Interviewer: The target is the putative membrane protein insertion efficiency factor of Clostridium acetobutylicum: MMRRILLKSIKFYRIYLSPLKRNACCKFIPTCSQYAIDAIEKYGALKGSFMAVKRILRCNPFSKGGYDPVK

The starting antibody Fv is: VH: QVQLVQSGAEVKKPGSSVKVSCKASGGTLYKYLVSWVRQAPGQGLEYLGWIVDYYDAAKYNEKFKGRVTITADKSTSTAYMELSSLRSEDTAVYYCARDGDFYKGGANIAAYWGQGTMVTVSS VL: DVVMTQSPLSLPVTLGQPASISCRSSQSLVDDDGDNDFYWFQQRPGQSPRRLIYKGSVRDSGVPDRFSGSGSGTDFTLKISRVEAEDVGVYYCMQSDDDPYTFGQGTKLEIK

In silico complex, binder last:
Amino acid sequence: MMRRILLKSIKFYRIYLSPLKRNACCKFIPTCSQYAIDAIEKYGALKGSFMAVKRILRCNPFSKGGYDPVK
Amino acid sequence: QVQLVQSGAEVKKPGSSVKVSCKASGGTLYKYLVSWVRQAPGQGLEYLGWIVDYYDAAKYNEKFKGRVTITADKSTSTAYMELSSLRSEDTAVYYCARDGDFYKGGANIAAYWGQGTMVTVSS
Amino acid sequence: DVVMTQSPLSLPVTLGQPASISCRSSQSLVDDDGDNDFYWFQQRPGQSPRRLIYKGSVRDSGVPDRFSGSGSGTDFTLKISRVEAEDVGVYYCMQSDDDPYTFGQGTKLEIK
């Protein structure tokens, strides 16, 4: 199913590519990729992906960041 | 229902360190934000910092940065707070607290509290 | 740091009468989802704090319905419709909008 493919792709990014981009700044806890995994696991591929995109848009230099888990 | 059980009272000399434990039963700490808060005798509440073990992330109140270390152990469902270079002003009851269920939405900090640990710093 | 200012700091109340506690923050506590990062805690004598209200207005499970929270942004109020003897203690507001999280000074509720 599409949910499983998305989760595998994000987990691949986290395992193999994320360490190479350690300098990428996410002000939030969890990071945007971990937030995406949590959102897709809880709400499914469609809604979870929309939540993840919204969170990525909030991750900018003007945001104070902080603890922002999937609700 | 989760219960948080803290380690026992401690008497310490200035300059030493103390490590307080907070163990969960009837639930876990791993995916939840665990807060550390203190209260000096007759005074209000003061936030020390938090940890979310699952995200390997912790934040500290800058007032205590450099002296406070917060850690967790998933296998024992236990969080720890260590305060170094103790001063008489650090005499307080130290509390741990865990956030509530994520499904309630929004901010949900400090839903469950430990019984508190009295730390007395005296010469 | 976000400053949380409670009023009054001491609140003697007659049993059965209403009580009201205010808390003002130095900045808006509304998060990106429109929720208030604001809480009320009760600490009875000799006990750990107990959360009463989260999100400014949502009552925790097991908290009597005589407790209610209201307000948004910077101004918040805790109301007790009819004070009972068990309500004696110190009430604290807290914010979790910005690190470090901060508490108000506390309001001591006493029966006169």
């Amino acid at each position: 199913m599409m949910r499983r493919i998305l989760l595998k792709s994000i987990k691949f990014y986290r395992i193999y590519l994320s360490p190479l981009k350690r300098n990428a700044c996410c002000k939030f806890i969890p990071t945007c990729s971990q937030y995406a995994i949590d959102a897709i696991e809880k709400y499914g591929a469609l809604k979870g992906s929309f939540m993840a995109v919204k969170r990525i848009l909030r991750c900018n230099p003007f945001s104070k960041g902080g603890y922002d888990p999937v609700k | 229902q989760v219960q948080l059980v803290q380690s026992g009272a401690e008497v310490k000399k200035p300059g030493s360190s103390v490590k307080v434990s907070c163990k969960a039963s009837g639930g876990t700490l791993y995916k939840y934000l665990v807060s550390w808060v203190r209260q000096a005798p007759g005074q209000g509440l003061e936030y020390l910092g938090w940890i979310v073990d699952y995200y390997d992330a912790a934040k500290y109140n800058e007032k205590f940065k450099g002296r406070v270390t917060i850690t967790a152990d998933k296998s024992t469902s236990t969080a720890y707070m260590e305060l170094s270079s103790l001063r008489s002003e650090d005499t307080a009851v130290y509390y741990c607290a865990r956030d509530g269920d994520f499904y309630k939405g929004g901010a949900n900090i400090a839903a469950y509290w430990g019984q508190g640990t009295m730390v007395t710093v005296s010469s | 740091d976000v400053v949380m200012t409670q009023s009054p700091l001491s609140l003697p109340v007659t049993l059965g009468q209403p009580a009201s506690i205010s808390c003002r923050s130095s900045q808006s506590l509304v998060d990106d989802d429109g929720d208030n990062d604001f809480y009320w805690f009760q600490q009875r004598p000799g006990q750990s704090p107990r959360r009463l209200i989260y999100k400014g207005s949502v009552r925790d499970s097991g908290v009597p319905d005589r407790f209610s929270g209201s307000g948004s942004g910077t101004d918040f109020t805790l109301k007790i419709s009819r004070v009972e003897a068990e309500d004696v203690g110190v009430y604290y507001c807290m914010q979790s909008d910005d690190d470090p999280y901060t508490f108000g000074q506390g309001t001591k509720l006493e029966i006169k």

Where do they meet?

Designer: Heavy-chain residues gather around the target's loop residues Ile29, Pro30 and Tyr67 and its helical Gln34, Asp38 and Lys42. Light-chain aspartates pair with target Arg58, Lys64 and Lys71. Numbering is sequential along each chain. All structures and effects here are computed predictions, with no binding measured.

Interviewer: The first step combines heavy-chain Leu33Val and Phe102Ile. What happens?

Designer: Leu33, in CDR-H1, rests against target Tyr67, and Phe102, in CDR-H3, against target Pro69. Predicted binding is essentially unchanged, so the start remains the working design. Val33 still meets Tyr67, while Ile102 has no lasting contact. The pose shifts, perhaps balancing losses with gains.

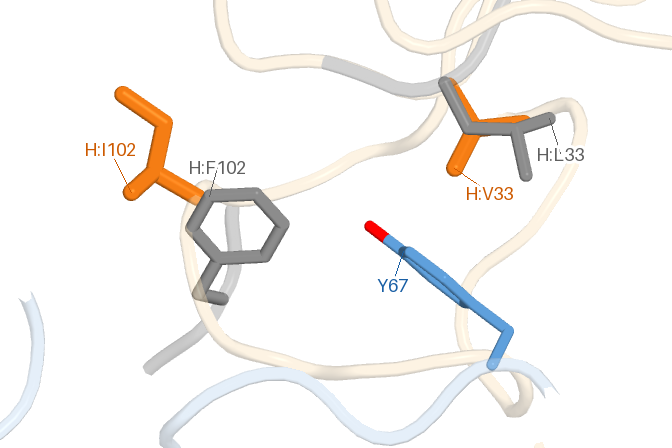
Heavy-chain Phe102Ile and Leu33Val with target Tyr67, the old binder overlaid on the new pose, with old side chains gray, new ones orange and target residues blue. The close-ups each come from a single predicted structure, whose polar contacts are dashed; the text goes by what most predictions agree on, which may be fewer bonds.

Interviewer: What about heavy-chain Val52Thr, Tyr54Arg and Asp99Asn?

Designer: In CDR-H2, Val52 touches target Tyr67 and Tyr54 hydrogen-bonds to target Gln34; Asp99, in CDR-H3, hydrogen-bonds to Tyr67. The combination is disfavored by the calculation and dropped. No reliable pose emerges to explain why.

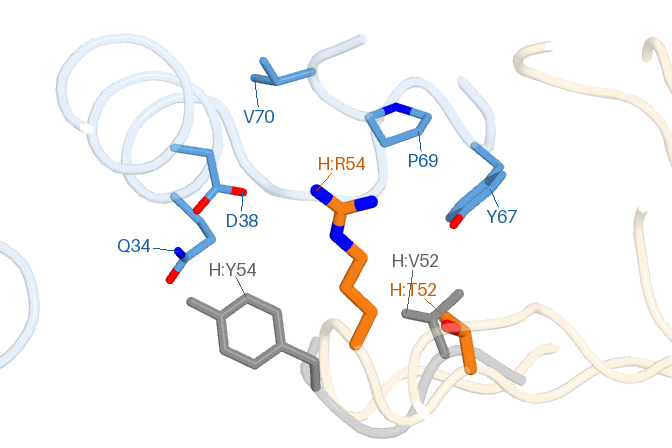
Heavy-chain Tyr54Arg and Val52Thr with target Gln34, Asp38, Tyr67, Pro69 and Val70.

Interviewer: And heavy-chain Asp99Glu with Tyr103Ser?

Designer: Asp99 has that bond to target Tyr67, and Tyr103, also in CDR-H3, leans on target Lys42. The pair is predicted to improve binding and is kept. Glu99 retains the bond and adds packing against Tyr67, while Ser103 has no stable partner. Glutamate's extra methylene may suit the ring, though neither swap is isolated.

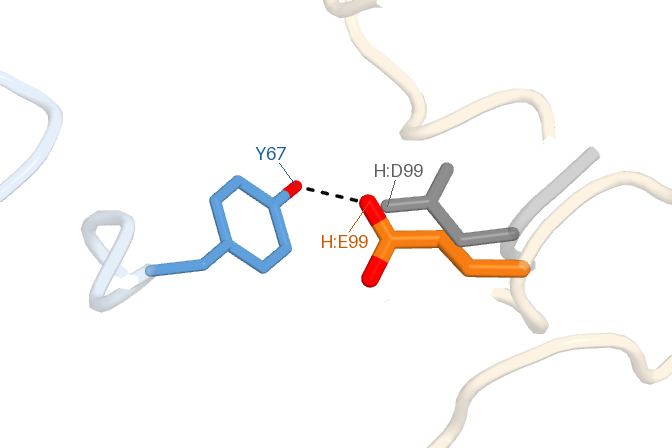
Heavy-chain Asp99Glu with target Tyr67.

Interviewer: How does heavy-chain Val52Ser fare?

Designer: Val52 lies against target Tyr67. The variant is a poorer predicted binder, so valine stays. Serine loses the contact and the pose moves, suggesting that the ring needs a nonpolar neighbor here.

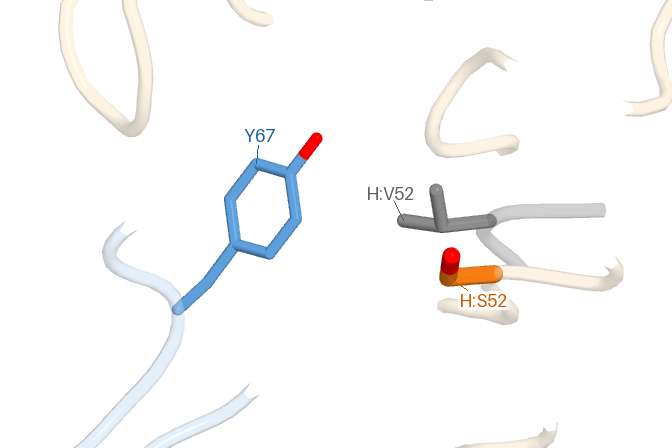
Heavy-chain Val52Ser with target Tyr67.

Interviewer: What does heavy-chain Tyr55Leu do?

Designer: Tyr55, in CDR-H2, covers target Ile29, Pro30 and Gln34 and hydrogen-bonds to target Asp38. The swap is predicted to impair binding and is discarded. Leucine preserves that packing but has no hydroxyl for Asp38, which probably explains the cost.

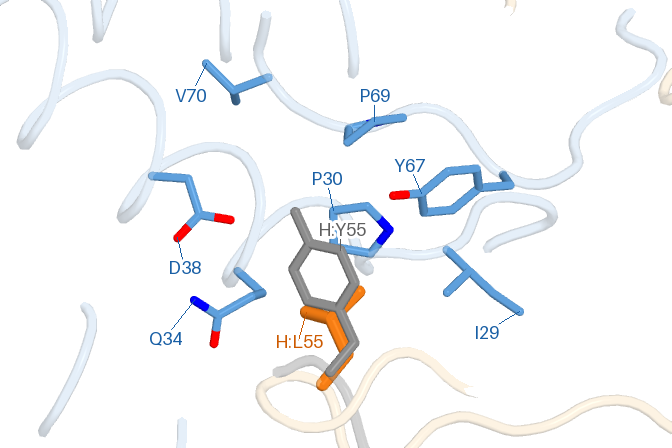
Heavy-chain Tyr55Leu with target Ile29, Pro30, Gln34, Asp38, Tyr67, Pro69 and Val70.

Interviewer: And heavy-chain Lys104Ser?

Designer: This CDR-H3 lysine has no regular target contact. Serine is slightly superior by the score and joins the working design. It has no partner either, so contacts don't explain the gain; less positive charge near a basic target might help.

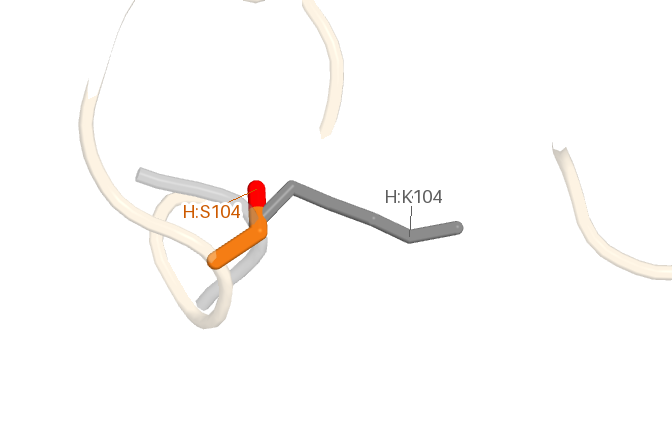
Heavy-chain Lys104Ser, with no target residue close enough to draw.

Interviewer: What comes of heavy-chain Asp53Gln and Ala58Thr with light-chain Asp37Leu?

Designer: The first two sit in CDR-H2 and the third in CDR-L1, none consistently touching the target. The calculation favors the set, and all are carried forward. The new residues also lack partners, but light-chain Asp33 and Asp35 gain salt bridges to target Lys71. The effect may be indirect, through loop positioning.

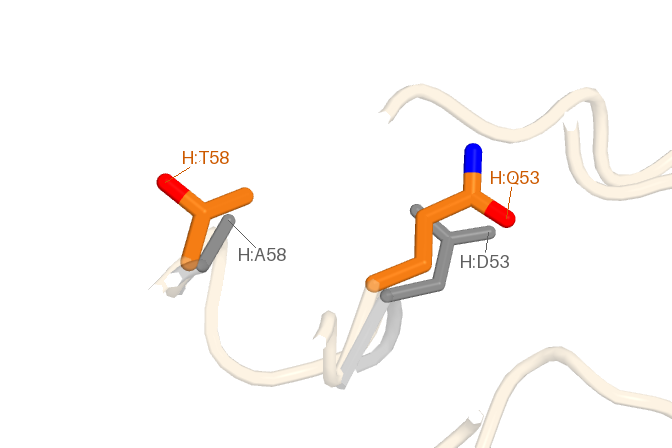
Heavy-chain Asp53Gln and Ala58Thr, with no target residue in drawing range.

Interviewer: What about light-chain Asp32Ser?

Designer: Asp32, in CDR-L1, lies against target Arg58 and forms a salt bridge with it. The variant is a slightly better predicted binder and is kept. Serine holds the packing without the charge pair, so that bridge appears dispensable, perhaps barely repaying the cost of displacing water.

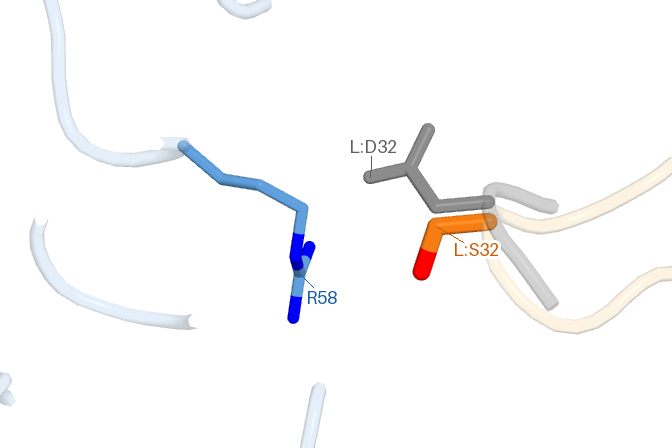
Light-chain Asp32Ser with target Arg58.

Interviewer: And heavy-chain Ile109Leu with light-chain Asp98Glu?

Designer: Ile109, in CDR-H3, touches target Tyr67; Asp98, in CDR-L3, touches target Lys64. The result is about level by the score, and neither is adopted. Leucine still meets the ring, plausibly as an equivalent hydrophobe, while glutamate only grazes Lys64.

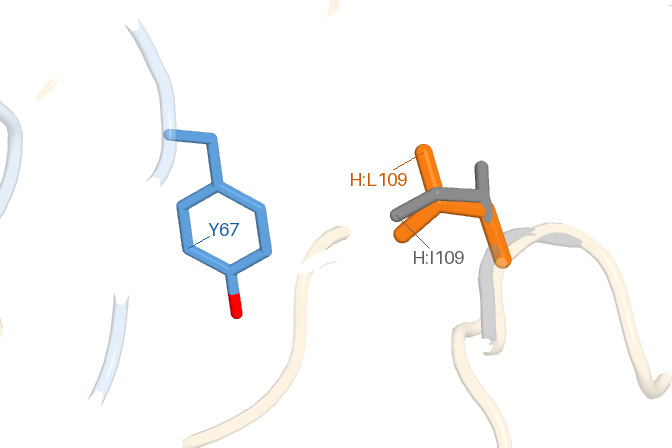
Heavy-chain Ile109Leu with target Tyr67.

Interviewer: The next step joins heavy-chain Gly105Asp to light-chain Asp31Gln and Ser32Gln. How does it go?

Designer: Gly105, in CDR-H3, skims target Tyr67, Asp68, Pro69 and Lys71. In CDR-L1, Asp31 forms a salt bridge with Lys71, and Ser32 touches target Arg58. This variant is inferior by the score and set aside. The pose shifts, Asp105 and Gln31 disengage, and Gln32 scarcely reaches Arg58. Either the lost bridge or an added acid near Asp68 could be responsible.

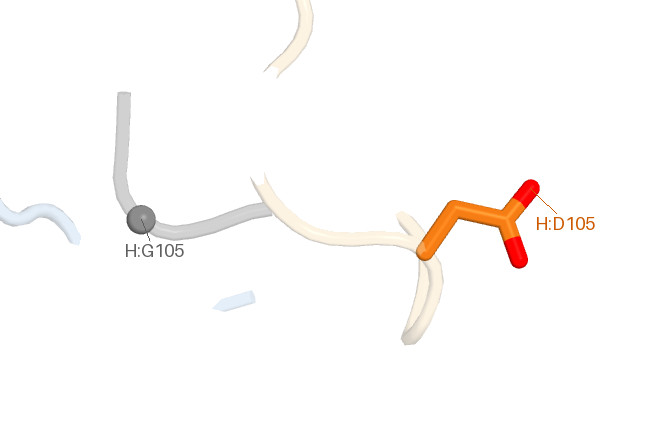
Heavy-chain Gly105Asp, the old binder overlaid on the new pose, with no target residue near enough to draw.

Interviewer: What about heavy-chain Tyr55Asp and Gly106Gln?

Designer: Tyr55 contacts target Ile29, Pro30, Gln34, Asp38 and Tyr67; Gly106, in CDR-H3, brushes target Tyr67 and Pro69. The pair is strongly disfavored by the calculation and dropped. The pose is too uncertain to read, but aspartate could repel Asp38, and glutamine could crowd the loop.

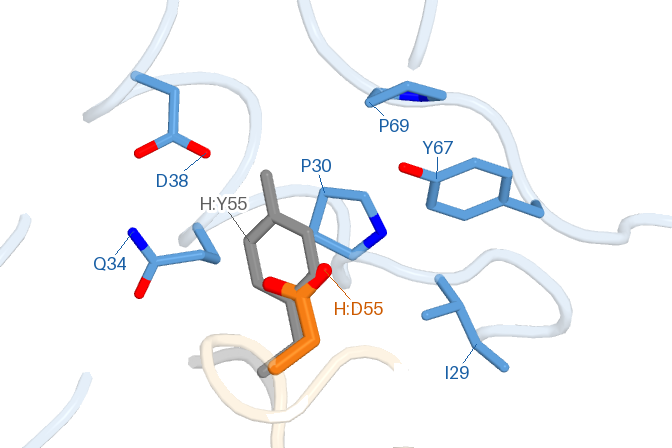
Heavy-chain Tyr55Asp with target Ile29, Pro30, Gln34, Asp38, Tyr67 and Pro69.

Interviewer: And light-chain Asp97Glu?

Designer: Asp97, in CDR-L3, forms a salt bridge with target Lys64. Predicted binding hardly moves, so aspartate stays. Glutamate makes the same bridge, suggesting that either length serves.

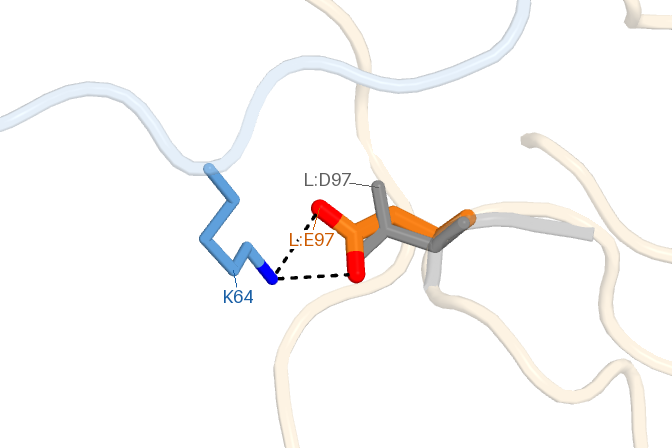
Light-chain Asp97Glu with target Lys64.

Interviewer: How about heavy-chain Gly106Val with light-chain Gln27Asp and Asp31Glu?

Designer: Gly106 lightly touches target Tyr67 and Pro69. In CDR-L1, Gln27 grazes target Lys64 and Asp31 pairs with target Lys71. This is a far poorer predicted binder and is discarded. Val106 and Asp27 find no partner. Glu31 keeps its bridge but approaches the like-charged target Asp68, and light-chain Asp33 loses Lys71. Repulsion and the loss of glycine's flexibility are both plausible causes.

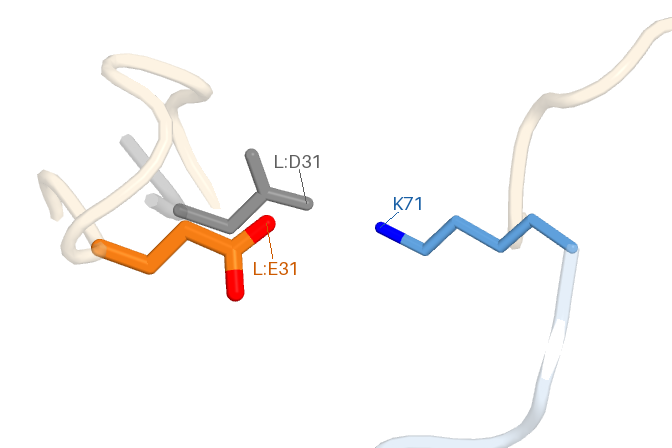
Light-chain Asp31Glu with target Lys71.

Interviewer: What do heavy-chain Phe102Ser and light-chain Leu29Val do?

Designer: In the working design, neither Phe102 nor Leu29, in CDR-L1, holds a target contact. Together the swaps are predicted to improve binding slightly, and both are kept. Neither new residue engages, but heavy-chain Ser103 now rests on target Lys71, possibly through a small loop adjustment.

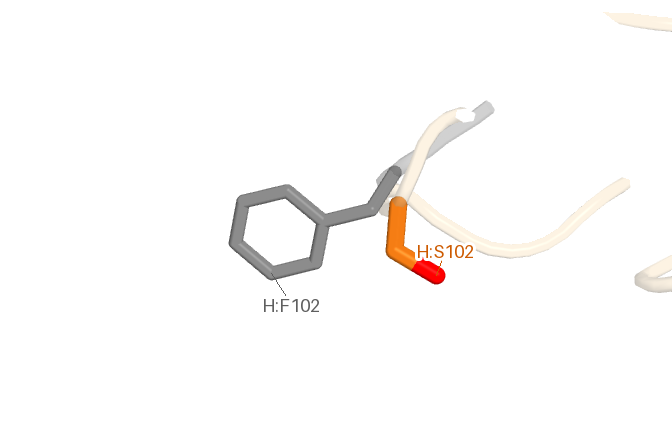
Heavy-chain Phe102Ser, with no target residue close enough to show.

Interviewer: And heavy-chain Trp50Leu with Ser103Tyr?

Designer: Trp50, in CDR-H2, spans target Ile29 and Tyr67. Ser103 by now hydrogen-bonds to target Lys42 besides touching Lys71. The calculation disfavors the pair, so it is dropped. Leucine only brushes Ile29, and tyrosine keeps Lys71 but loses the bond. Either loss could matter.

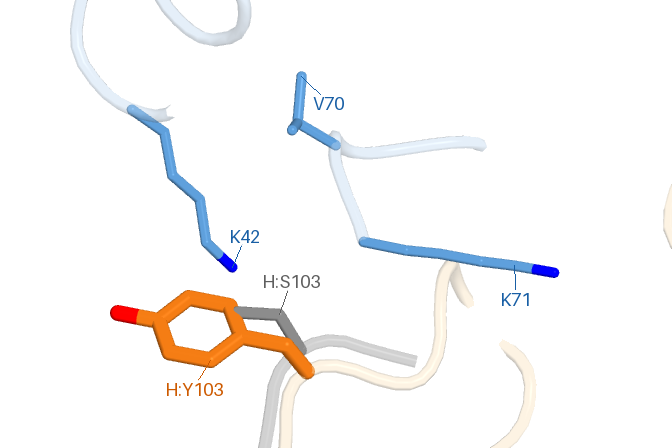
Heavy-chain Ser103Tyr with target Lys42, Val70 and Lys71.

Interviewer: What about heavy-chain Ala110Gly?

Designer: This CDR-H3 alanine has no persistent target contact. The calculation is indifferent, and the working design stands. Glycine has none either, so the methyl group seems to matter little.

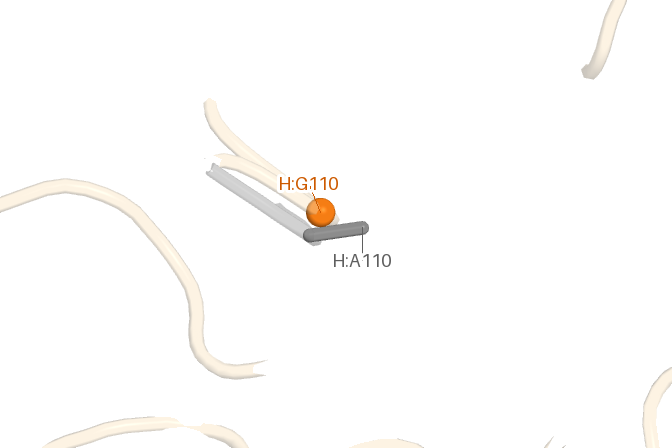
Heavy-chain Ala110Gly, with no target residue in drawing range.

Interviewer: And heavy-chain Tyr54Leu and Tyr55Trp with light-chain Asp97Pro?

Designer: Tyr54 skims target Gln34 and Asp38. Tyr55 covers target Ile29, Pro30 and Gln34 and bonds to Asp38, while Asp97 pairs with target Lys64. The set is predicted to impair binding and is not kept. Leu54 and Pro97 lose contact, and Trp55 packs without the hydrogen bond. That missing bond may contribute, as with Tyr55Leu, though the lost salt bridge could too.

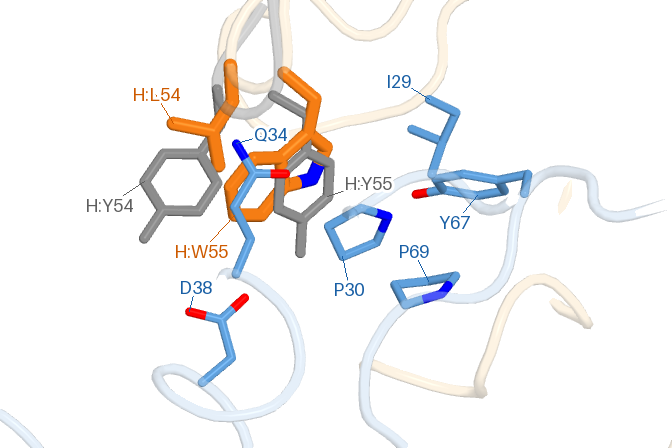
Heavy-chain Tyr55Trp and Tyr54Leu with target Ile29, Pro30, Gln34, Asp38, Tyr67 and Pro69.

Interviewer: Which design is best overall?

Designer: The working design as it now stands: VH: QVQLVQSGAEVKKPGSSVKVSCKASGGTLYKYLVSWVRQAPGQGLEYLGWIVQYYDATKYNEKFKGRVTITADKSTSTAYMELSSLRSEDTAVYYCAREGDSSSGGANIAAYWGQGTMVTVSS VL: DVVMTQSPLSLPVTLGQPASISCRSSQSVVDSDGDNLFYWFQQRPGQSPRRLIYKGSVRDSGVPDRFSGSGSGTDFTLKISRVEAEDVGVYYCMQSDDDPYTFGQGTKLEIK

It carries heavy-chain Asp53Gln, Ala58Thr, Asp99Glu, Phe102Ser, Tyr103Ser and Lys104Ser, and light-chain Leu29Val, Asp32Ser and Asp37Leu. It is a far better predicted binder than the start, with moderate confidence in the modelled interface.

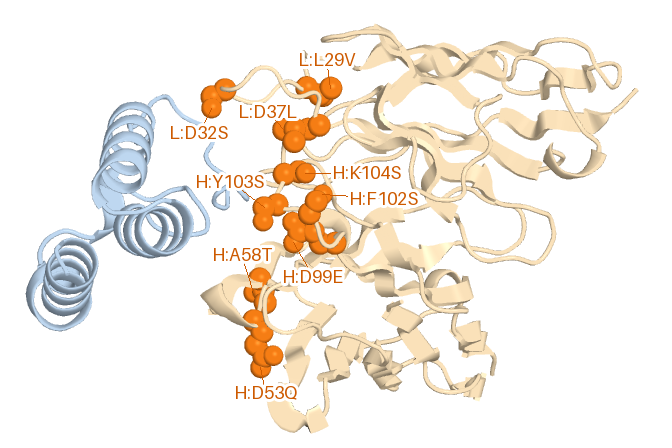
The whole final complex, target pale blue and binder pale orange, with side chains that differ from the start as orange spheres.

Interviewer: So what does this target want?

Designer: The predictions favor nonpolar packing around target Tyr67, from heavy-chain Leu33, Trp50 and Val52, with a hydrogen bond from heavy-chain Glu99. They favor tyrosine at heavy-chain 55, which both covers target Ile29 and Pro30 and bonds to target Asp38. The favored design also sets light-chain Asp31, Asp33 and Asp35 against target Lys71, and an acid at light-chain 97 against target Lys64. Small polar serines suit light-chain 32 and heavy-chain 102 to 104.

The clearest things to avoid are serine at heavy-chain 52 and losing the hydroxyl at heavy-chain 55. Replacing heavy-chain Gly105 or Gly106 also looks unfavorable, although that evidence comes only from combined swaps.